The target is the periplasmic divalent cation tolerance protein from Actinomycetes.

Target sequence: MTEVLTVSTATPTREAGLRLAESAIAAGLAAGGQVAGPVASAFWHNGEFGQGEEWVVSFKTTAARYSALEAHLIEHHEWNNPEVTAVPLARASASYVEWVERMTTEKVPHDG

Starting binder: SKLSEEQKEEMRIDAGLTPEERRARRQGMKDRKLEEDLAEIYEDIKKVKDEEIREEFFAVHEKIKNSNDLNPQAAAFMLRNLVKKYQ

This is the structural model for those sequences.
């Protein structure tokens, strides 16, 4: 019934990733967040190949909360128009899904 | 995990603003950071010895300043990394 999503973005520093994850969880928009990295990134800009290091920030939320989480991430990200993507979990344990639902209410958890 | 004091303060400020006010405040912070980064990149470009490459970097820098790029911070990040290869 409830669709849980993994939502991802990337930040140019570990600290930016941590701040973003913590703010989203505090706002009740994600049940959990992970910051992984550094990862090598490669990209094109105006026909030139660029490289750098980034940190992947990964969240668990529900389909019902996705739009609010997306808006939060775009608003609080250091970059304009950051990549924000989502994939549905094909399977998850029932207790995990229940936990994600409980933690992603519209009310912000007090003191946490 | 606990939020930092900075994060708690940001949440309090945001709660006192309309959505439009929050968006504008956040955009201003992003714009100021971009200006700072571009100024630093400009000084780094001056240190590139190869004149032809240096002039190309200045041209890209000017485009970022004047662009309608949806993500000028990514463009500045790419330029900074490229300039470092030639210092």
């Amino acid at each position: 019934m409830t669709e849980v999503l993994t939502v991802s973005t990337a930040t140019p520093t570990r600290e930016a990733g941590l701040r973003l994850a913590e703010s989203a969880i505090a706002a009740g928009l994600a049940a959990g967040g992970q910051v992984a990295g550094p990862v090598a990134s490669a990209f094109w800009h105006n026909g030139e190949f660029g490289q750098g290091e980034e940190w992947v920030v990964s969240f668990k939320t529900t389909a019902a909360r996705y739009s609010a989480l997306e808006a939060h991430l775009i608003e609080h990200h250091e970059w304009n128009n950051p990549e924000v993507t989502a994939v549905p979990l094909a399977r998850a344990s029932a207790s995990y899904v229940e936990w994600v639902e409980r933690m992603t209410t519209e009310k912000v958890p007090h003191d946490g | 995990s606990k939020l930092s004091e900075e994060q708690k303060e940001e949440m309090r400020i945001d709660a006192g603003l309309t959505p439009e006010e929050r968006r504008a405040r956040r955009q201003g912070m992003k714009d100021r950071k971009l200006e700072e980064d571009l100024a630093e990149i400009y000084e780094d470009i001056k240190k590139v010895k190869d004149e032809e490459i240096r002039e190309e970097f200045f041209a890209v820098h000017e485009k970022i300043k004047n662009s309608n790029d949806l993500n000028p911070q990514a463009a500045a990040f790419m330029l900074r990394n490229l300039v470092k290869k030639y210092q």

All structures and changes in binding described here are computed predictions, not measurements.

The first variant swaps K to F at position 2, R to S at position 22 and R to H at position 26. The binder's K2, in the N-terminal loop, only grazes target E22. In helix 2, its R22 forms a salt bridge with target E75, while its R26 lies against target E75 and H76 and hydrogen-bonds to the latter. The variant ranks far better and becomes the running best. The new serine and histidine both hydrogen-bond to target E75, the histidine keeps the contacts with target H76, and the phenylalanine has no stable partner. Shorter polar side chains may fit this patch more comfortably, though no single swap can take the credit.

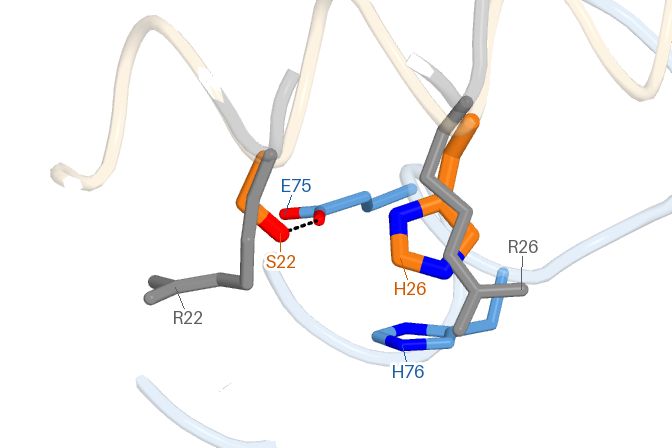
R to H at position 26 and R to S at position 22, with old side chains gray, new ones orange, and target E75 and H76 blue. Only one of the repeated predictions is pictured each time, with dashes for its possible hydrogen bonds; the text follows the consensus of the predictions, so the two can differ.

S to R at position 4 changes a loop residue with no lasting target contact. The ranking is essentially unchanged, so serine stays. The arginine makes a salt bridge with target E22 but also lies against target R19, and the attraction and repulsion plausibly cancel.

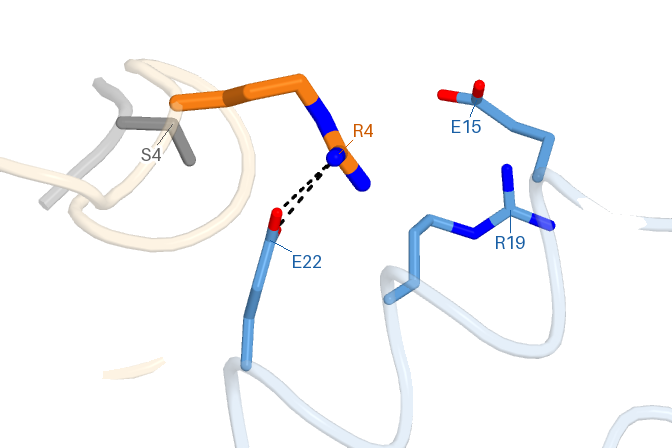
S to R at position 4, with target E15, R19 and E22.

In helix 1, E to D at position 10 shortens an acidic side chain that has no regular partner on the target. This is computed to be favorable and is carried forward. The aspartate just brushes target H76, while binder F2 gains packing against target A26 and binder R23 loses its packing against target E75. The benefit may come from a small shift in seating, since the direct contact explains little.

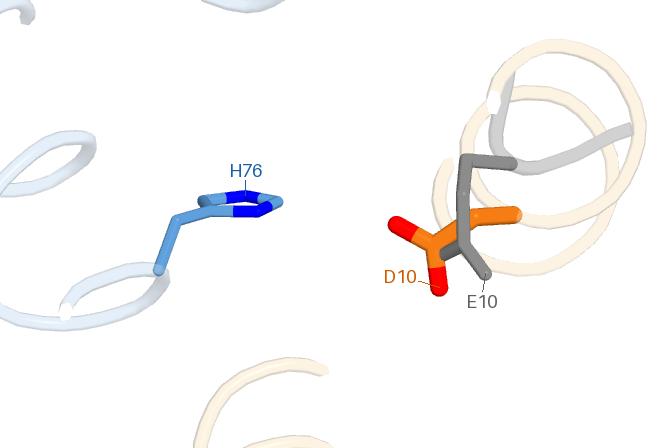
E to D at position 10, with target H76.

Next come D to Q at position 10, R to A at position 23 and H to A at position 26. The aspartate and arginine lightly touch target H76 and E75, respectively, and the histidine rests on both. The result is a far poorer predicted binder. Alanine at binder position 26 still reaches target E75, but neither it nor the glutamine holds on to target H76. Leaving that ring uncovered is a likely cost, although the swaps are not separated.

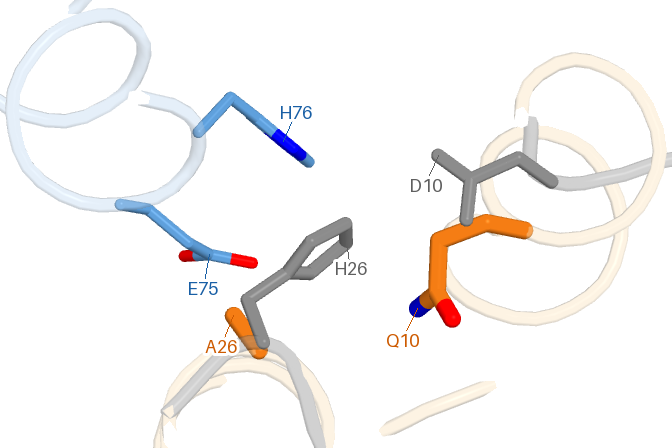
H to A at position 26 and D to Q at position 10, with target E75 and H76.

S to Y at position 1 replaces a serine that skims D111 and G112 at the target's C terminus. It ranks worse. The tyrosine finds no settled contact, and binder Q7 and Q73 lose hydrogen bonds to target E22 and the target E78 backbone, respectively. Perhaps the ring has nowhere to sit, but the local contacts do not explain the distant loss.

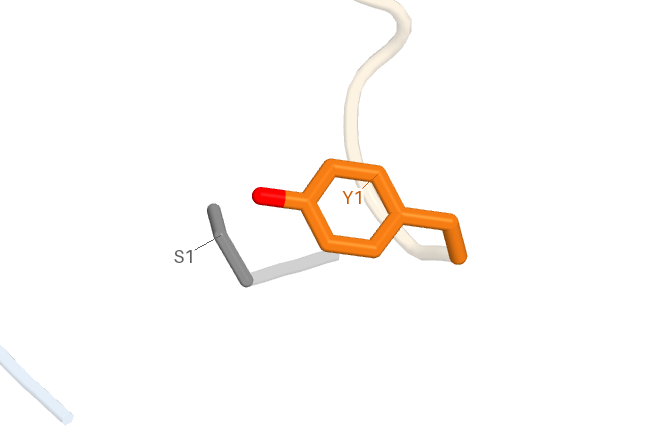
S to Y at position 1, with the old binder laid onto the new pose and no target residue near enough to draw.

In the loop before helix 4, D to Q at position 69 replaces an aspartate that leans on target H45 and hydrogen-bonds to both it and target N46. By the model, this variant is less likely to bind. Glutamine only grazes the pair, and both bonds disappear. Being longer and neutral, it probably cannot reproduce the geometry and charge of the short carboxylate.

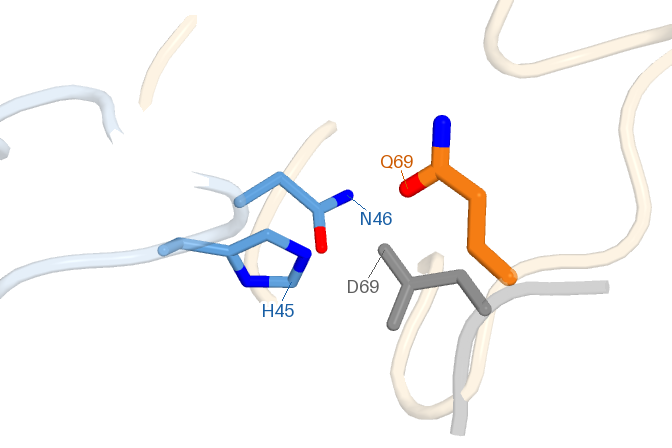
D to Q at position 69, with target H45 and N46.

Another variant combines F to N at position 2, A to W at position 74 and A to T at position 75. The phenylalanine lies on target E22 and A26. In helix 4, binder A74 sits against target H45 and W79, and binder A75 just reaches that histidine. The combination is computed to be unfavorable. Neither asparagine nor threonine holds a contact, and the tryptophan packs only against target W79. Lost N-terminal packing or crowding under helix 4 could each contribute.

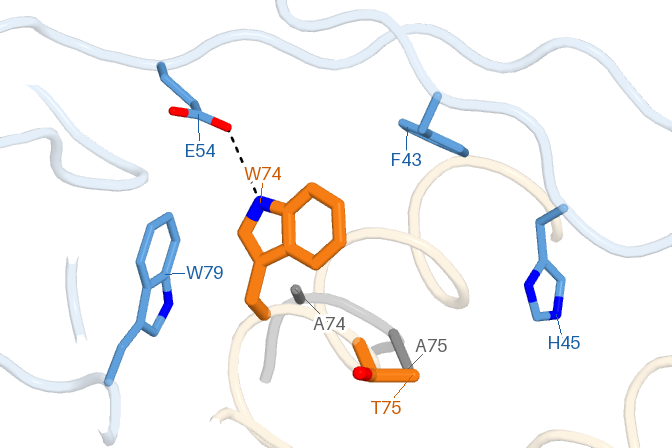
A to W at position 74 and A to T at position 75, with target F43, H45, E54 and W79.

F to L at position 2 is then tried with A to L at position 74 and F to R at position 77. Binder F2 and A74 start with the contacts just described, and binder F77 nestles among target P12, F43, G52 and W79. This variant ranks worse. The first leucine hardly meets the target, while the second adds target F43. The arginine keeps target P12 and hydrogen-bonds to the target E53 backbone, but leaves both aromatic rings. A charge in this largely nonpolar site is a reasonable suspect, though it is not tested alone.

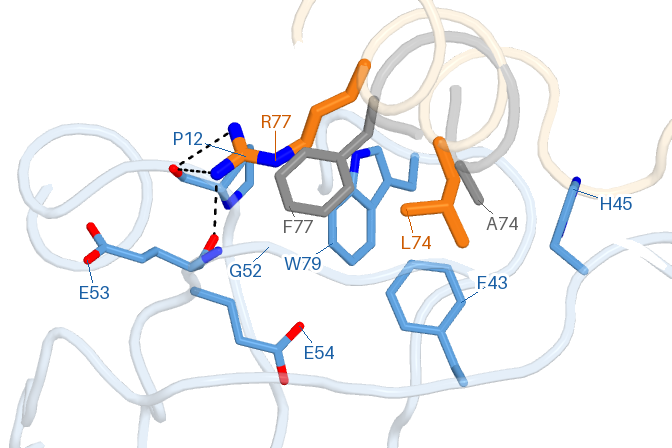
F to R at position 77 and A to L at position 74, with target P12, F43, H45, G52, E53, E54 and W79.

A to F at position 74, on its own, enlarges the residue resting on target H45 and W79. Predicted binding is about the same, and alanine is kept. The ring adds target F43, but binder F77 and M78 lose their packing on target G52 and G50. Bulk therefore seems tolerable here, with the new contact possibly coming at the neighbors' expense.

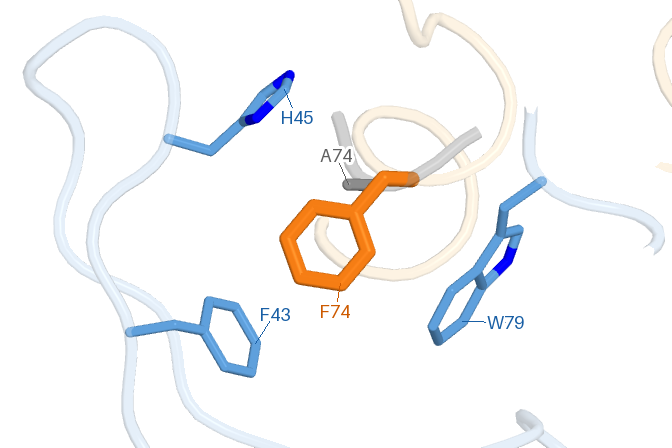
A to F at position 74, with target F43, H45 and W79.

The next swaps are D to H at position 69, M to V at position 78 and N to L at position 81. The aspartate bonds to target H45 and N46, the methionine spreads across target F43, H45, E48 and G50, and the asparagine skims target Q51 and G52. The model makes this variant far less likely to bind. The histidine has no stable contact, and valine and leucine each reach only target F43. Lost hydrogen bonds and the missing reach of methionine probably add up.

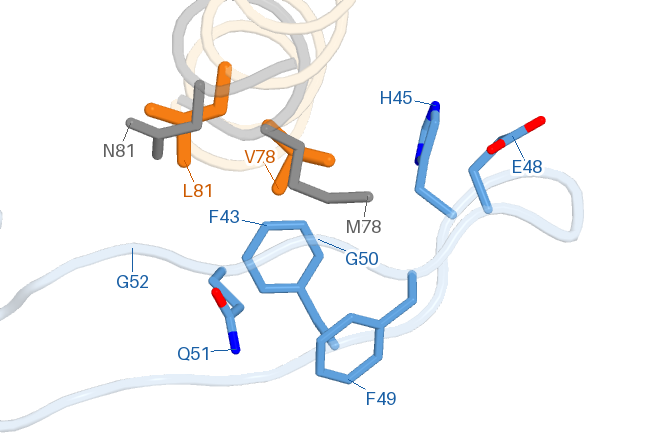
M to V at position 78 and N to L at position 81, with target F43, H45 and E48 through G52.

K to L at position 30 removes a helix 2 lysine that lies along target E78 and hydrogen-bonds to the backbone of target I74 and W79. It ranks far worse, and the model cannot place the binder with confidence, so there are no reliable new contacts to read. The lysine's amino group presumably anchors the binder to carbonyls exposed around the end of a target helix, which a leucine side chain cannot do.

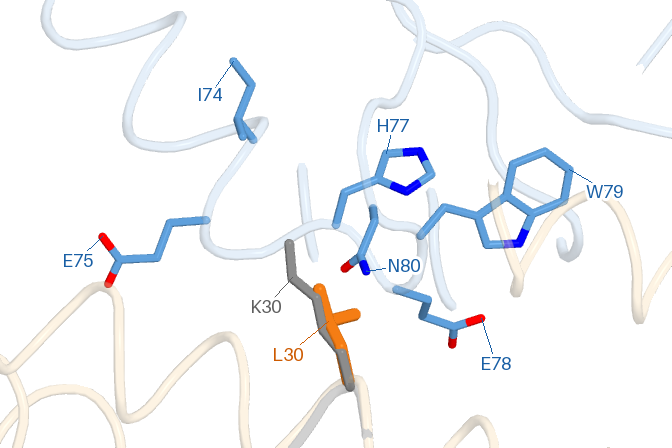
K to L at position 30, laid onto the earlier design's pose, with target I74, E75 and H77 through N80.

On helix 3, V to K at position 60 changes a residue without consistent target contact. The variant is a better predicted binder and takes over as the running best. The lysine forms a salt bridge with target E48, while binder N71 gains a hydrogen bond to the target N81 backbone and binder F77 gains packing on target E53. A long, positive side chain apparently recruits an acid beyond valine's reach.

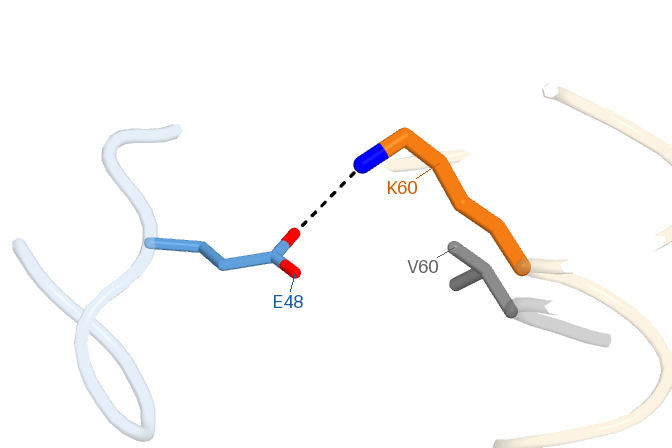
V to K at position 60, with target E48.

On that background come D to T at position 10, R to K at position 23 and K to A at position 85. The aspartate and arginine make glancing contacts with target H76 and E75, and binder K85 hydrogen-bonds to target Q51. Together the swaps are computed to be unfavorable. The new lysine still grazes target E75, but threonine and alanine have no steady partners, and binder S1 and Q7 lose bonds to target D111 and E22. These scattered polar losses may share the blame.

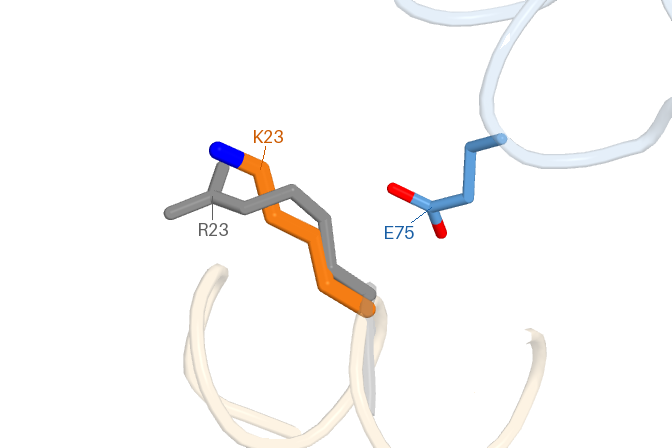
R to K at position 23, with target E75.

L to H at position 70 alters a loop residue that hydrogen-bonds to target N80 through its own backbone. The variant ranks about level with the running best, which keeps its leucine. Histidine preserves the bond, although binder N71 stops packing on target W79. A main-chain contact would be expected to depend little on the side chain.

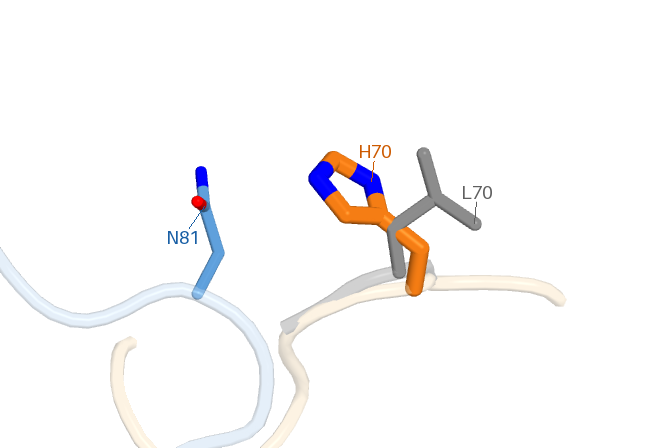
L to H at position 70, with target N81.

Where that loop enters helix 4, a variant swaps N to I at position 71, P to D at position 72 and Q to K at position 73. The asparagine bonds to the backbone of target N80 and N81, and the proline brushes target N80. The glutamine bonds to the backbone of target E78 and N80 and to the latter's side chain. The change is computed to be strongly unfavorable. The lysine gains a salt bridge with target E54 and the isoleucine's backbone bonds to target N80, but the amide network is gone, along with the hydrogen bonds of binder D69 and L70. The new charge pair seems a poor substitute for bonds that hold the two loops in register.

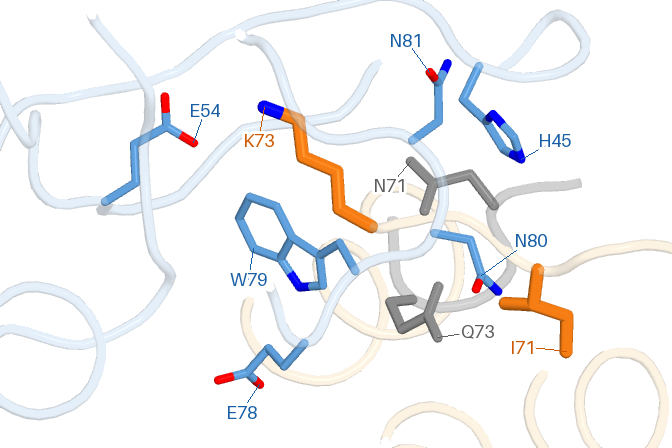
Q to K at position 73 and N to I at position 71, with target H45, E54 and E78 through N81.

D to N at position 69 is then combined with M to S at position 78 and N to Q at position 81. The aspartate bonds to target H45 and N46, the methionine covers target F43, H45 and E48 through G50, and the asparagine rests on target Q51 and G52. This gives a poorer predicted binder. Binder N69 touches target N46 without a hydrogen bond, the serine trades broad packing for a bond to the target Q51 backbone, and the glutamine makes only faint contact. That new bond probably cannot repay the losses.

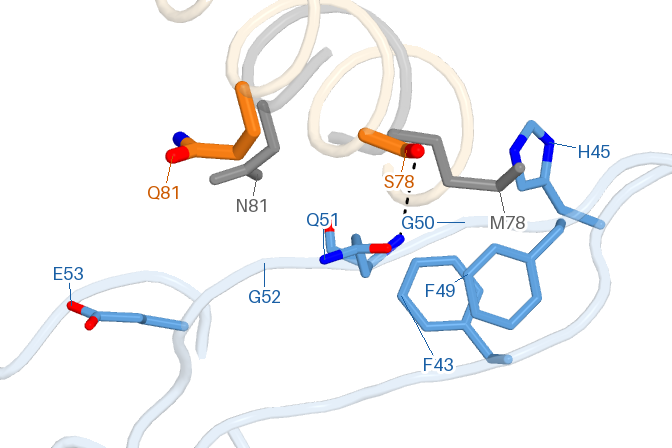
M to S at position 78 and N to Q at position 81, with target F43, H45 and F49 through E53.

D to P at position 10 replaces the helix 1 aspartate that lightly touches target H76. It ranks worse. Proline makes no lasting contact, binder S1 loses its bond to target D111, and binder F2 comes off target E22 and A26. Lacking a backbone NH, proline may distort the helix and shift the N terminus.

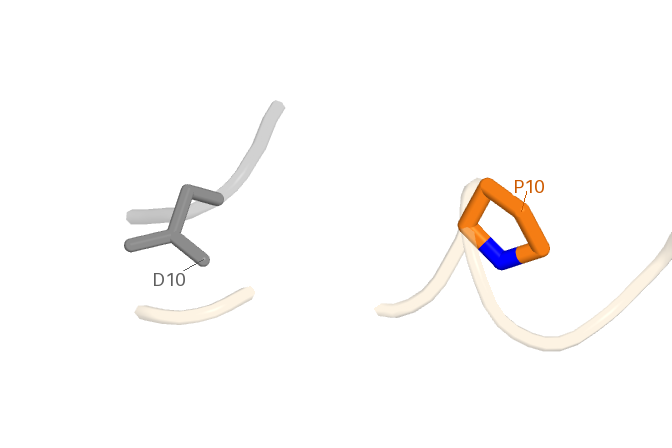
D to P at position 10, with the old binder laid onto the new pose and no target residue within drawing range.

The best design overall carries K to F at position 2, E to D at position 10, R to S at position 22, R to H at position 26 and V to K at position 60. It ranks far better than the start, and its interface is predicted with confidence.

Final binder: SFLSEEQKEDMRIDAGLTPEESRARHQGMKDRKLEEDLAEIYEDIKKVKDEEIREEFFAKHEKIKNSNDLNPQAAAFMLRNLVKKYQ

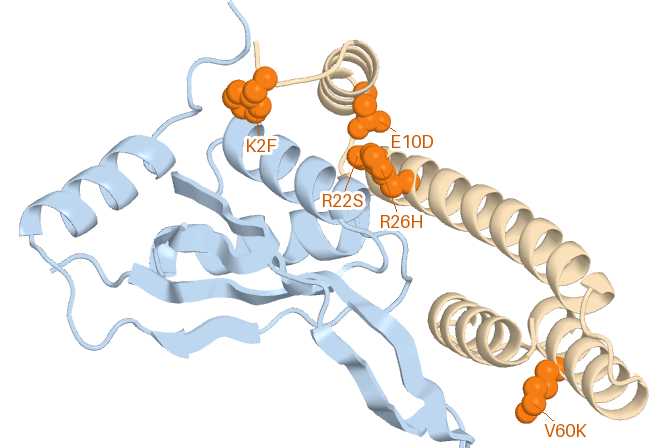
The whole final complex, with the target pale blue, the binder pale orange and side chains that differ from the start as orange spheres.

The predictions favor a nonpolar face on helix 4, with an aromatic ring at binder position 77 against target F43 and W79, and a long, flexible methionine at 78 spanning target F43, H45 and E48 through G50. Alanine suffices at binder position 74, where phenylalanine brings no net gain.

Around that face, they favor well-placed polar groups. Single swaps support lysine at binder position 30 for the backbone of target I74 and W79, aspartate at 69 for target H45 and N46, lysine at 60 for target E48, and aspartate at 10 near target H76. Grouped swaps suggest amides at binder positions 71 and 73 for the target's E78 to N81 loop, and compact serine and histidine at 22 and 26 for target E75 and H76. At the edges, binder F2 and L3 cover target E22 and A26, while binder Q7 and K85 add hydrogen bonds.

The predictions argue against replacing side chains that bond to the target's backbone with hydrophobic ones, against proline at binder position 10 and against tyrosine at 1. Less certainly, they also disfavor a charge at 77 or a short side chain at 78. An added salt bridge looks most useful where it displaces no existing contact and meets no like charge nearby.